Biochemist: Our target is a DUF4426 domain-containing protein from Spongiibacteraceae.

Target sequence: MLRHFLLSALLSLSCLTAIAQQQAEPSTPTEKQFGADTVYFSVLNTSFLSPDVARSYGLVRGDKKFLINVAIRRQQAGKDVAVEAQVTGSTSDLIHRTELEFLEVAEQDALYYIASFEIDNTEKRDFRLQIQAEGQRQSYDINFNKKLYVDE

Starting minibinder: PLRLEDFKGLSGAQLADFYAQYQQYRAILENADEDDDSPAARRARRQARFFIEFFDRMVRRAQ

Folding the sequences together gives this model.
């Protein structure tokens, strides 16, 4: 009787641990902190953009077309303020490294640095970013990988 | 707030990536413990606000 309860409890616990350990794919890092500054970054498929947004940013939407967004926010006197920067970077597969050309996009209380690129197939890509934030002497270095998906 | 239907036109993998991230950030703000003033909690709330605003701008039509 007690052994059957322990077996049932273990199976139930195993189901609960399996469900609780059912993890979403580990998220790619989307921020890095540098003192009072935080750099936010993300990569998304341009099909995610509304047509109006893509047009205003000079981007073409497409299954194989992606953007990377970089933004710098500074904690200053208890406030989180947007910070201007010079942003450079590159993306790479196993074979080629492509330089990213960032354009500044300013909208009232938002300041983004956006670059577009294209990939041929679903693949894991390496990203390297260098950020020279206004008022700082040293650049911020950010390196990350992200698996990008292409429909088909 | 964005809904699942606002993400239509994405593949299942793309949808899972972006909508799940959006939902996670929304949950952080909607369930925030306002008394938790730890550096980690403040950082999590700032990140969530940033990305919610970013996703809203990227997906919303100018209206």

Where do they meet?

Structural biologist: Along a face of target strands carrying Tyr40, Leu44 and Tyr112, and a helical patch around Phe48. The binder's second helix supplies most contacts, helped by its first helix and the preceding loop. All structures and binding changes here are computed predictions, not measurements.

Biochemist: Does binding survive the binder swap F50L intact?

Structural biologist: No, it is predicted to weaken sharply. Phe50, in the second helix, rests against the target's Tyr40, Ala71, Arg73 and Tyr112. With leucine, the binder cannot be placed reliably, suggesting that this surface needs the broad, flat ring.

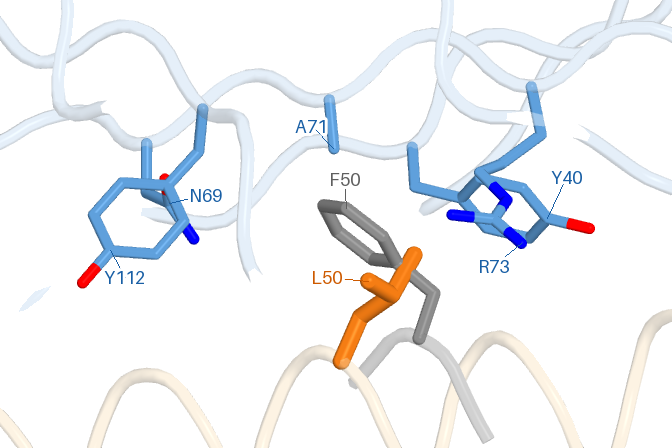
F50L, with the old side chain gray, the new one orange, and target residues including Tyr40, Arg73 and Tyr112 blue. Each close-up shows one of several predicted models, with close polar atoms joined by dashes; the text counts only contacts that most of the models share.

Biochemist: Can I order R61T without worrying about losing binding?

Structural biologist: No, predicted binding drops. In the binder's tail, Arg61 grazes target Asp52, while threonine grazes Ser50. The cost may be indirect: binder Phe55 and Arg57 lose contact with target Phe48 and Ala110, respectively.

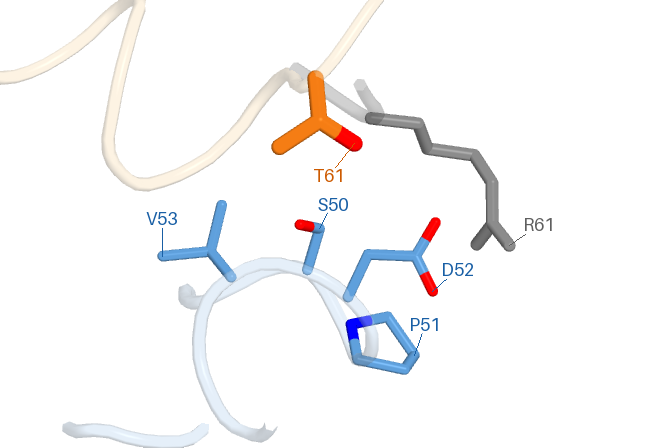
R61T near target Ser50 and Asp52.

Biochemist: If we introduce E53M, should the binder improve?

Structural biologist: No, expect a steep decline. Glu53, in the second helix, only brushes target Tyr112, yet the methionine design has no dependable bound arrangement. That faint contact doesn't explain the loss.

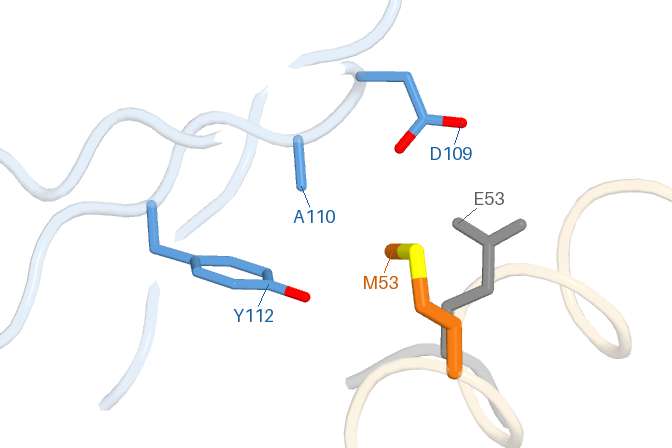
E53M beside target Asp109, Ala110 and Tyr112.

Biochemist: Describe the effect of R43K/F54Y/M58I.

Structural biologist: Decline, as modelled. Lys43 keeps the salt bridge to target Glu31, and Tyr54 adds a hydrogen bond to target Ser42. But where Met58 nestles among the target's Phe48, Leu49, Val53, Tyr57 and Tyr112, the shorter, branched isoleucine packs only against Leu49. Binder Asp17 also loses its salt bridge to target Lys146, so the blame may be shared.

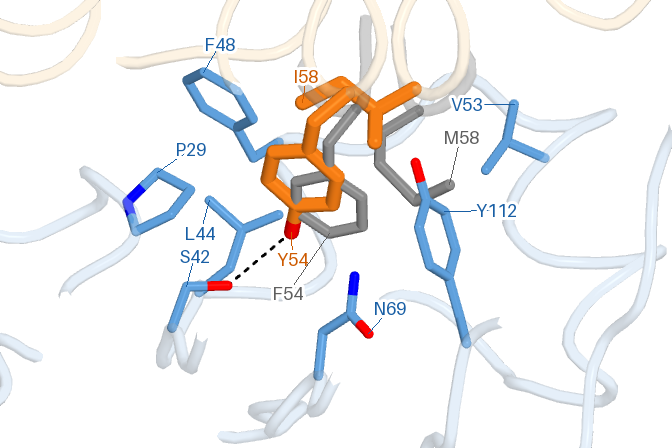
M58I and F54Y among target Ser42, Phe48, Val53 and Tyr112.

Biochemist: Consider Y25T/R43N/M58W. Does it raise, lower or preserve binding?

Structural biologist: It lowers predicted binding greatly, leaving the binder's placement uncertain. Tyr25 only skims target Thr30 in the parent sequence. Asparagine lacks Arg43's charge, and tryptophan may overfill Met58's niche, but these effects can't be separated.

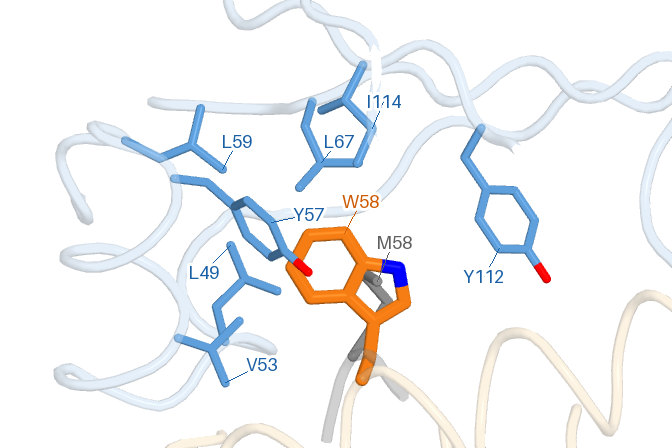
M58W amid target Leu49, Val53, Tyr57 and Tyr112.

Biochemist: Does binding come through Y25N/R43N/R46M intact?

Structural biologist: No, it weakens severely in the prediction, and no convincing complex forms. Binder Arg43 normally pairs with target Glu31, and Arg46 lies against target Gln75 and Asp80. Removing both positive charges near these acidic residues plausibly hurts, though Y25N may contribute.

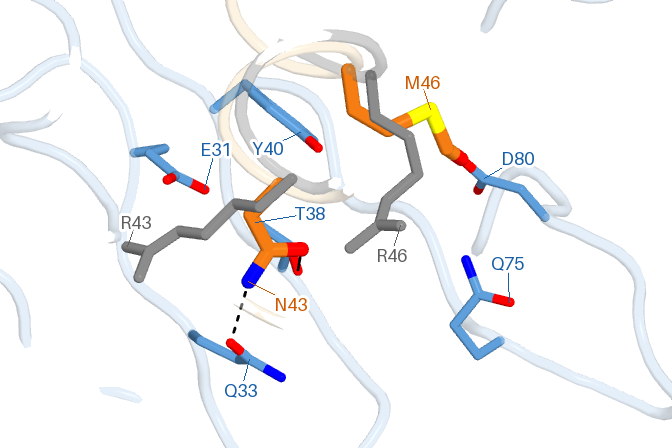
R46M and R43N near target Glu31, Gln33, Gln75 and Asp80.

Biochemist: Could I order F18N/R43Y/R61H without risking binding?

Structural biologist: No, binding is expected to drop. In the first helix, Phe18 covers target Leu44, which the smaller, polar asparagine hardly reaches. Tyr43 meets target Gln33 and Thr38 but cannot form the Glu31 salt bridge, and His61 remains peripheral. No swap is isolated as the cause.

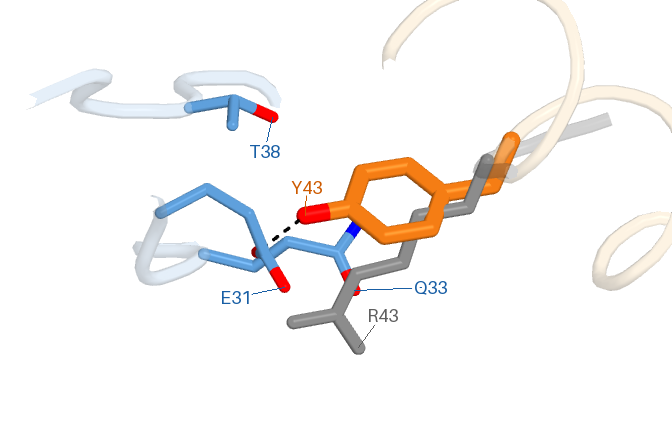
R43Y beside target Glu31, Gln33 and Thr38.

Biochemist: Should we expect F7Y/S11T/E53G to improve the binder?

Structural biologist: No, expect a large decline. Tyr7 retains contact with target Phe48, but Thr11 loses serine's hydrogen bond to target Asp151. Binder Gln14 and Phe55 also lose packing. Position 53 stays marginal to the interface, although glycine might loosen its helix.

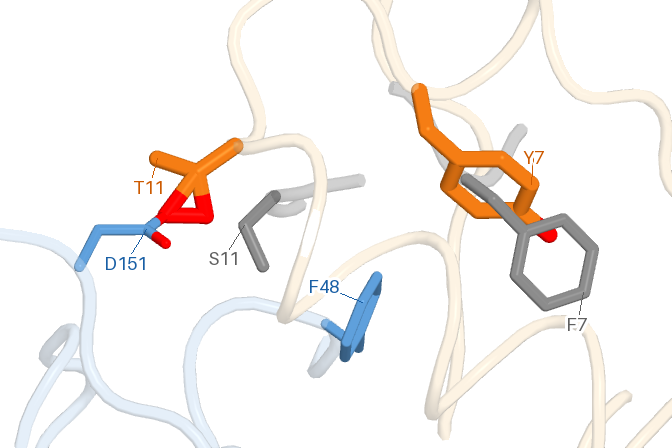
S11T and F7Y with target Asp151 and Phe48.

Biochemist: What is your short verdict on R43L?

Structural biologist: A large predicted decline. Leucine keeps contact with target Gln33 but forfeits the Glu31 salt bridge, and binder Phe50 loses target Arg73. Charge probably helps here in this parent sequence, though the milder decline of the Tyr43 design suggests it isn't the whole explanation.

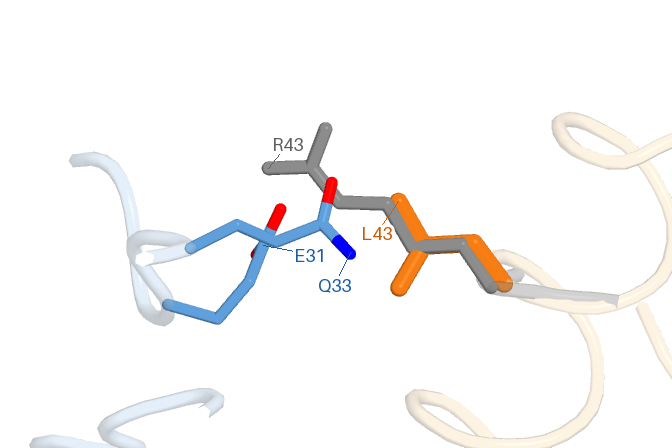
R43L beside target Glu31 and Gln33.

Biochemist: Does Q14E/L15T/F51Y raise, lower or preserve binding?

Structural biologist: It raises predicted binding, and this design becomes the parent sequence. Phe51 lies against target Thr30, Tyr40 and Ser42; tyrosine keeps the Tyr40 contact and hydrogen-bonds to the backbone of Thr30 and Phe41. Its hydroxyl is a plausible source of the gain, though not tested alone. Glu14 rests on target Tyr149 without glutamine's backbone hydrogen bond, and Thr15 makes no lasting contact. Binder Asp17 loses its salt bridge.

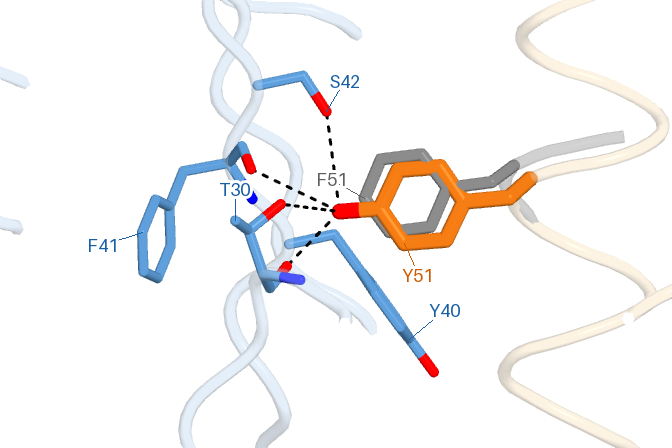
F51Y with target Thr30, Tyr40, Phe41 and Ser42.

Biochemist: From that parent sequence, does binding survive D6L/R43V/F50W?

Structural biologist: No, modelled binding weakens greatly, with no trustworthy placement. Beforehand, Asp6 grazes target Phe48, Arg43 leans on target Gln33, and Phe50 fits against target Tyr40, Ala71 and Tyr112. Tryptophan may be too bulky there, and valine is a poor helix former.

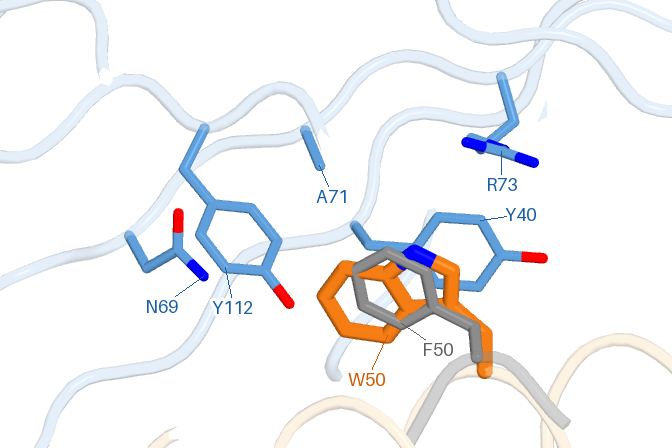
F50W among target Tyr40, Ala71 and Tyr112.

Biochemist: Can I order L10Y/E14W/Y51T and count on keeping binding?

Structural biologist: No, a severe drop is predicted, and the complex becomes uncertain. Threonine is probably too short to replace Tyr51's bonds to the target backbone. Larger rings might also crowd the spots where Leu10 meets target Asn45 and Phe48, and Glu14 meets target Tyr149.

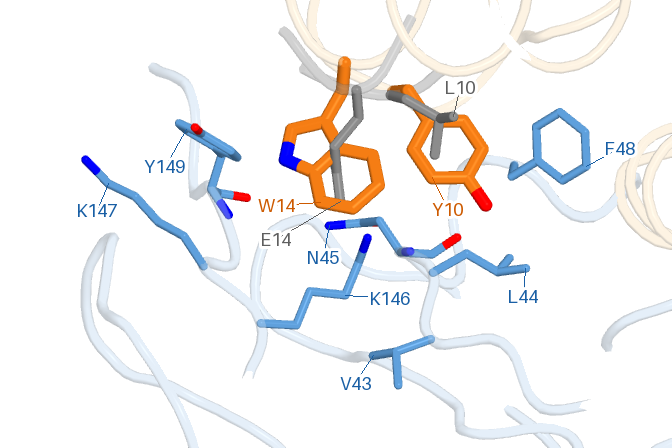
E14W and L10Y, laid onto the earlier design's pose, near target Asn45, Phe48 and Tyr149.

Biochemist: If we introduce S11E/E53D/M58R, should binding improve?

Structural biologist: No, expect a major decline, without a credible docking arrangement. Arginine would bring charge into Met58's hydrophobic niche, a likely penalty. But the design also replaces Ser11, which contacts target Tyr149, and puts a weaker helix former at position 53.

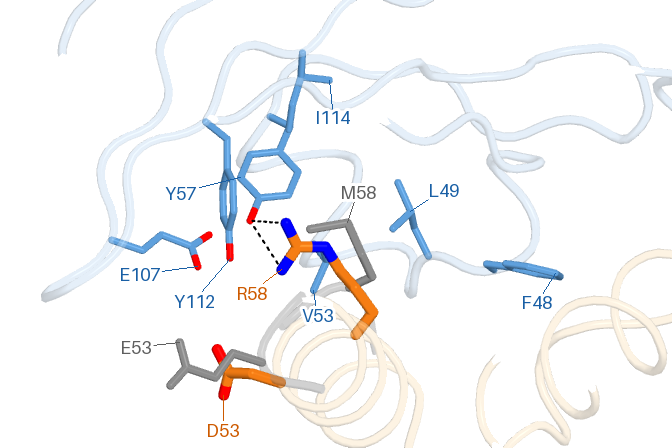
M58R and E53D near target Phe48, Leu49, Tyr57 and Tyr112.

Biochemist: Sum up D6S/F7Y/F54V briefly.

Structural biologist: A steep computed decline, with the binder's position unresolved. Phe54 spans the target's Ser42, Leu44, Asn69 and Tyr112, which valine probably cannot cover. The two loop swaps beside target Phe48 may also matter.

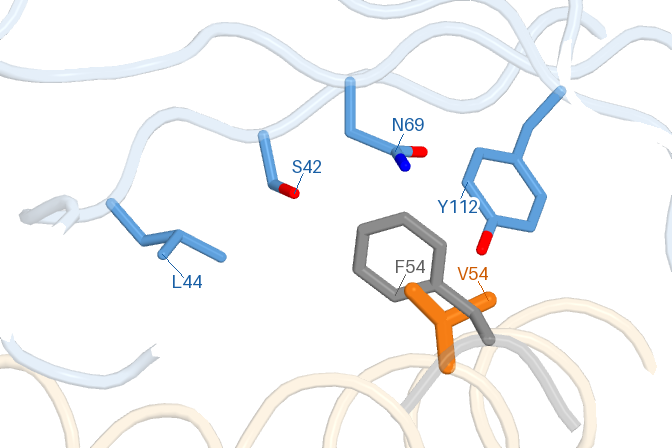
F54V with target Ser42, Leu44, Asn69 and Tyr112.

Biochemist: Consider G12P/D17E/Q47A. Does binding rise, fall or hold?

Structural biologist: It rises in the prediction, and all three swaps join the parent sequence. Asp17 only skims target Pro26 and Ser27, whereas the longer glutamate forms a salt bridge with target Lys146. Pro12, like glycine, hardly meets target Asp151, but may steady the start of the first helix. Ala47 gives up glutamine's hydrogen bond to target Glu31 and most of its packing. Which swap drives the gain remains open.

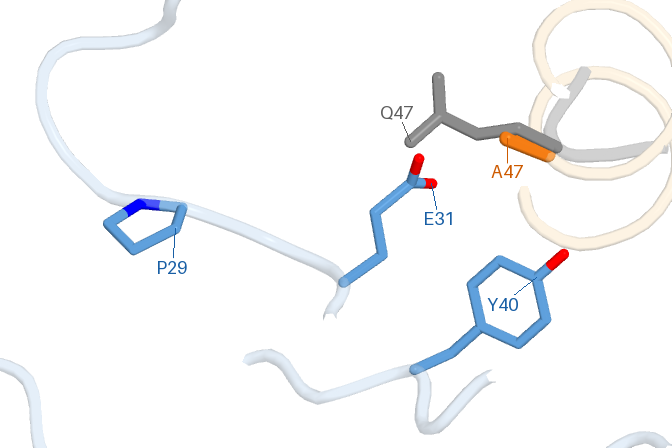
Q47A near target Pro29, Glu31 and Tyr40.

Biochemist: Does binding survive R61G intact?

Structural biologist: Yes, and it is predicted to improve, so Gly61 is carried forward. Arginine grazes target Asp52 and glycine grazes Val53, but the neighbours rearrange. Binder Val59 takes over from Arg60 in making a backbone hydrogen bond to target Ser50, and Ala62 settles against target Glu107 as Arg60's salt bridge there disappears. Glycine may allow a tail shape that threonine doesn't, although their parent sequences differ.

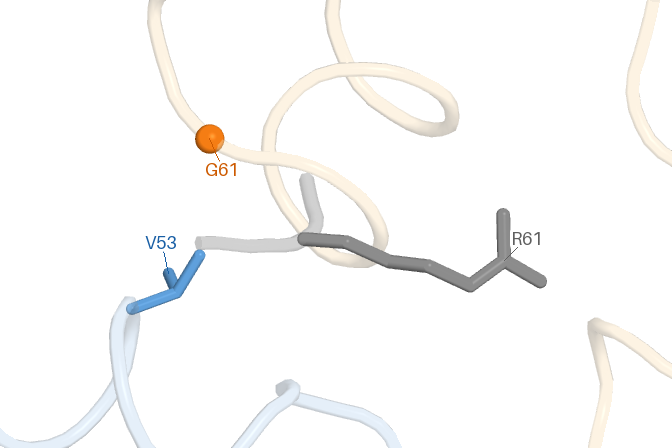
R61G near target Val53, with the old binder laid onto the new pose.

Biochemist: Can I order K8N/F50A/M58I without worrying about binding?

Structural biologist: No, expect a sharp drop, with no reliable bound structure. Lys8 only brushes target Ser47 and Phe48. The likelier costs are removing Phe50's ring from the target's strands and putting a branched side chain in Met58's niche.

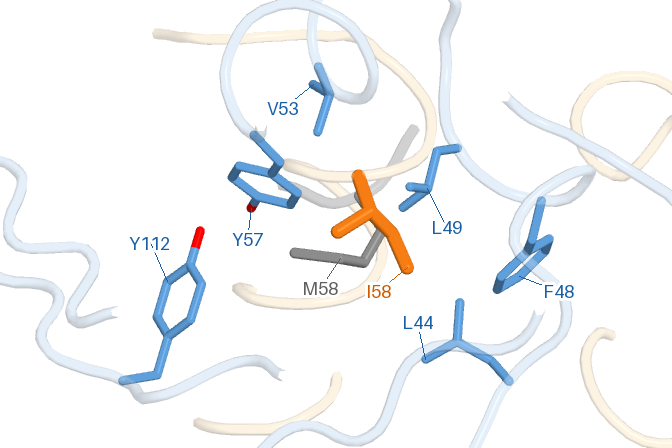
M58I among target Phe48, Leu49, Tyr57 and Tyr112.

Biochemist: Should we expect improvement from A13M/E14I/R43H?

Structural biologist: No, expect a large decline. Ala13 and Glu14 both lie against target Tyr149; Met13 finds no stable partner, and Ile14 meets target Asn45 instead. The binder shifts, and His43's new hydrogen bond to target Gln33 apparently doesn't compensate.

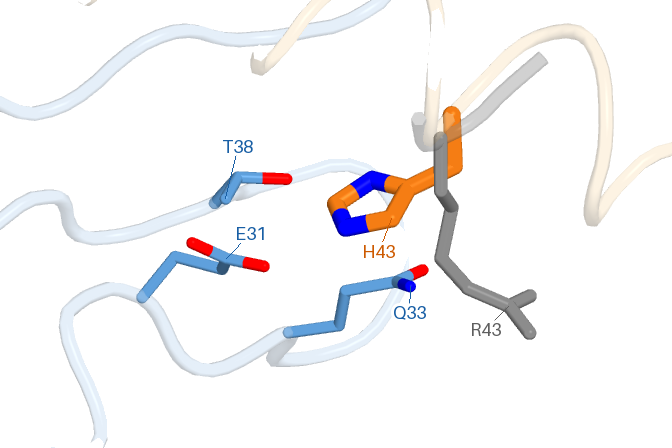
R43H beside target Glu31, Gln33 and Thr38.

Biochemist: A verdict on L10Y/S11T/F18D?

Structural biologist: Decline, by prediction. Position 10 leaves target Phe48 for Asp63, Asp18 scarcely reaches target Leu44, and Glu17 loses its salt bridge. Thr11 extends its contact from target Tyr149 to Val150 and Asp151, but the lost hydrophobic packing and charge pairing may outweigh that.

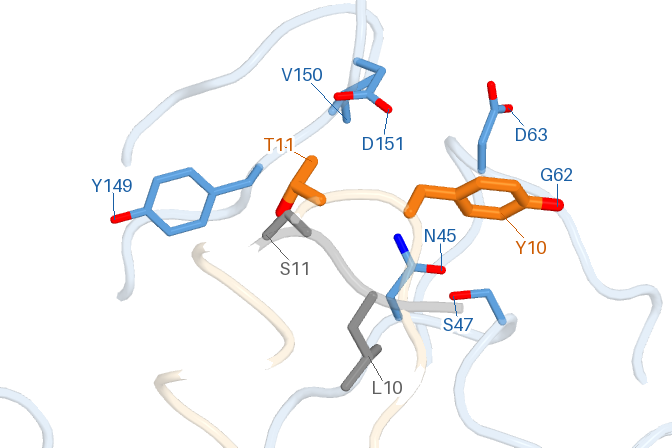
L10Y and S11T near target Asp63, Tyr149, Val150 and Asp151.

Biochemist: Which design comes out best overall?

Structural biologist: The one carrying G12P/Q14E/L15T/D17E/Q47A/F51Y/R61G. It is predicted to bind far better than the start, with a confidently modelled interface.

Final sequence: PLRLEDFKGLSPAETAEFYAQYQQYRAILENADEDDDSPAARRARRAARFYIEFFDRMVRGAQ

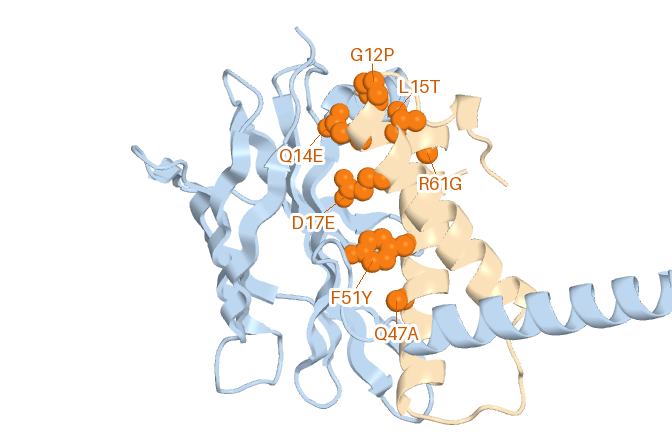
The final complex, with the target pale blue, the binder pale orange, and side chains that differ from the start as orange spheres.

Biochemist: So what does this target want from a binder?

Structural biologist: The predictions favor an aromatic helix face over the target's strands: phenylalanine at binder positions 50 and 54, and tyrosine at 51 to reach the target backbone. They favor flexible, hydrophobic Met58 in the niche by target Leu49 and Tyr57. Binder Phe7, Leu10, Phe55 and Val59 surround target Phe48, while Phe18 covers target Leu44.

Around that core, they favor binder Glu17 pairing with target Lys146, binder Arg57 with target Glu107, and binder Arg46 beside target Asp80. Binder Ser11, Ala13 and Glu14 line target Tyr149, and glycine suits position 61.

Single swaps argue against leucine at 50 or 43, methionine at 53 and threonine at 61, at least in the starting sequence. Combined swaps suggest, less firmly, avoiding smaller or bulkier replacements for Phe50, a small residue at 54, polar residues at 18, and branching, bulk or charge at 58.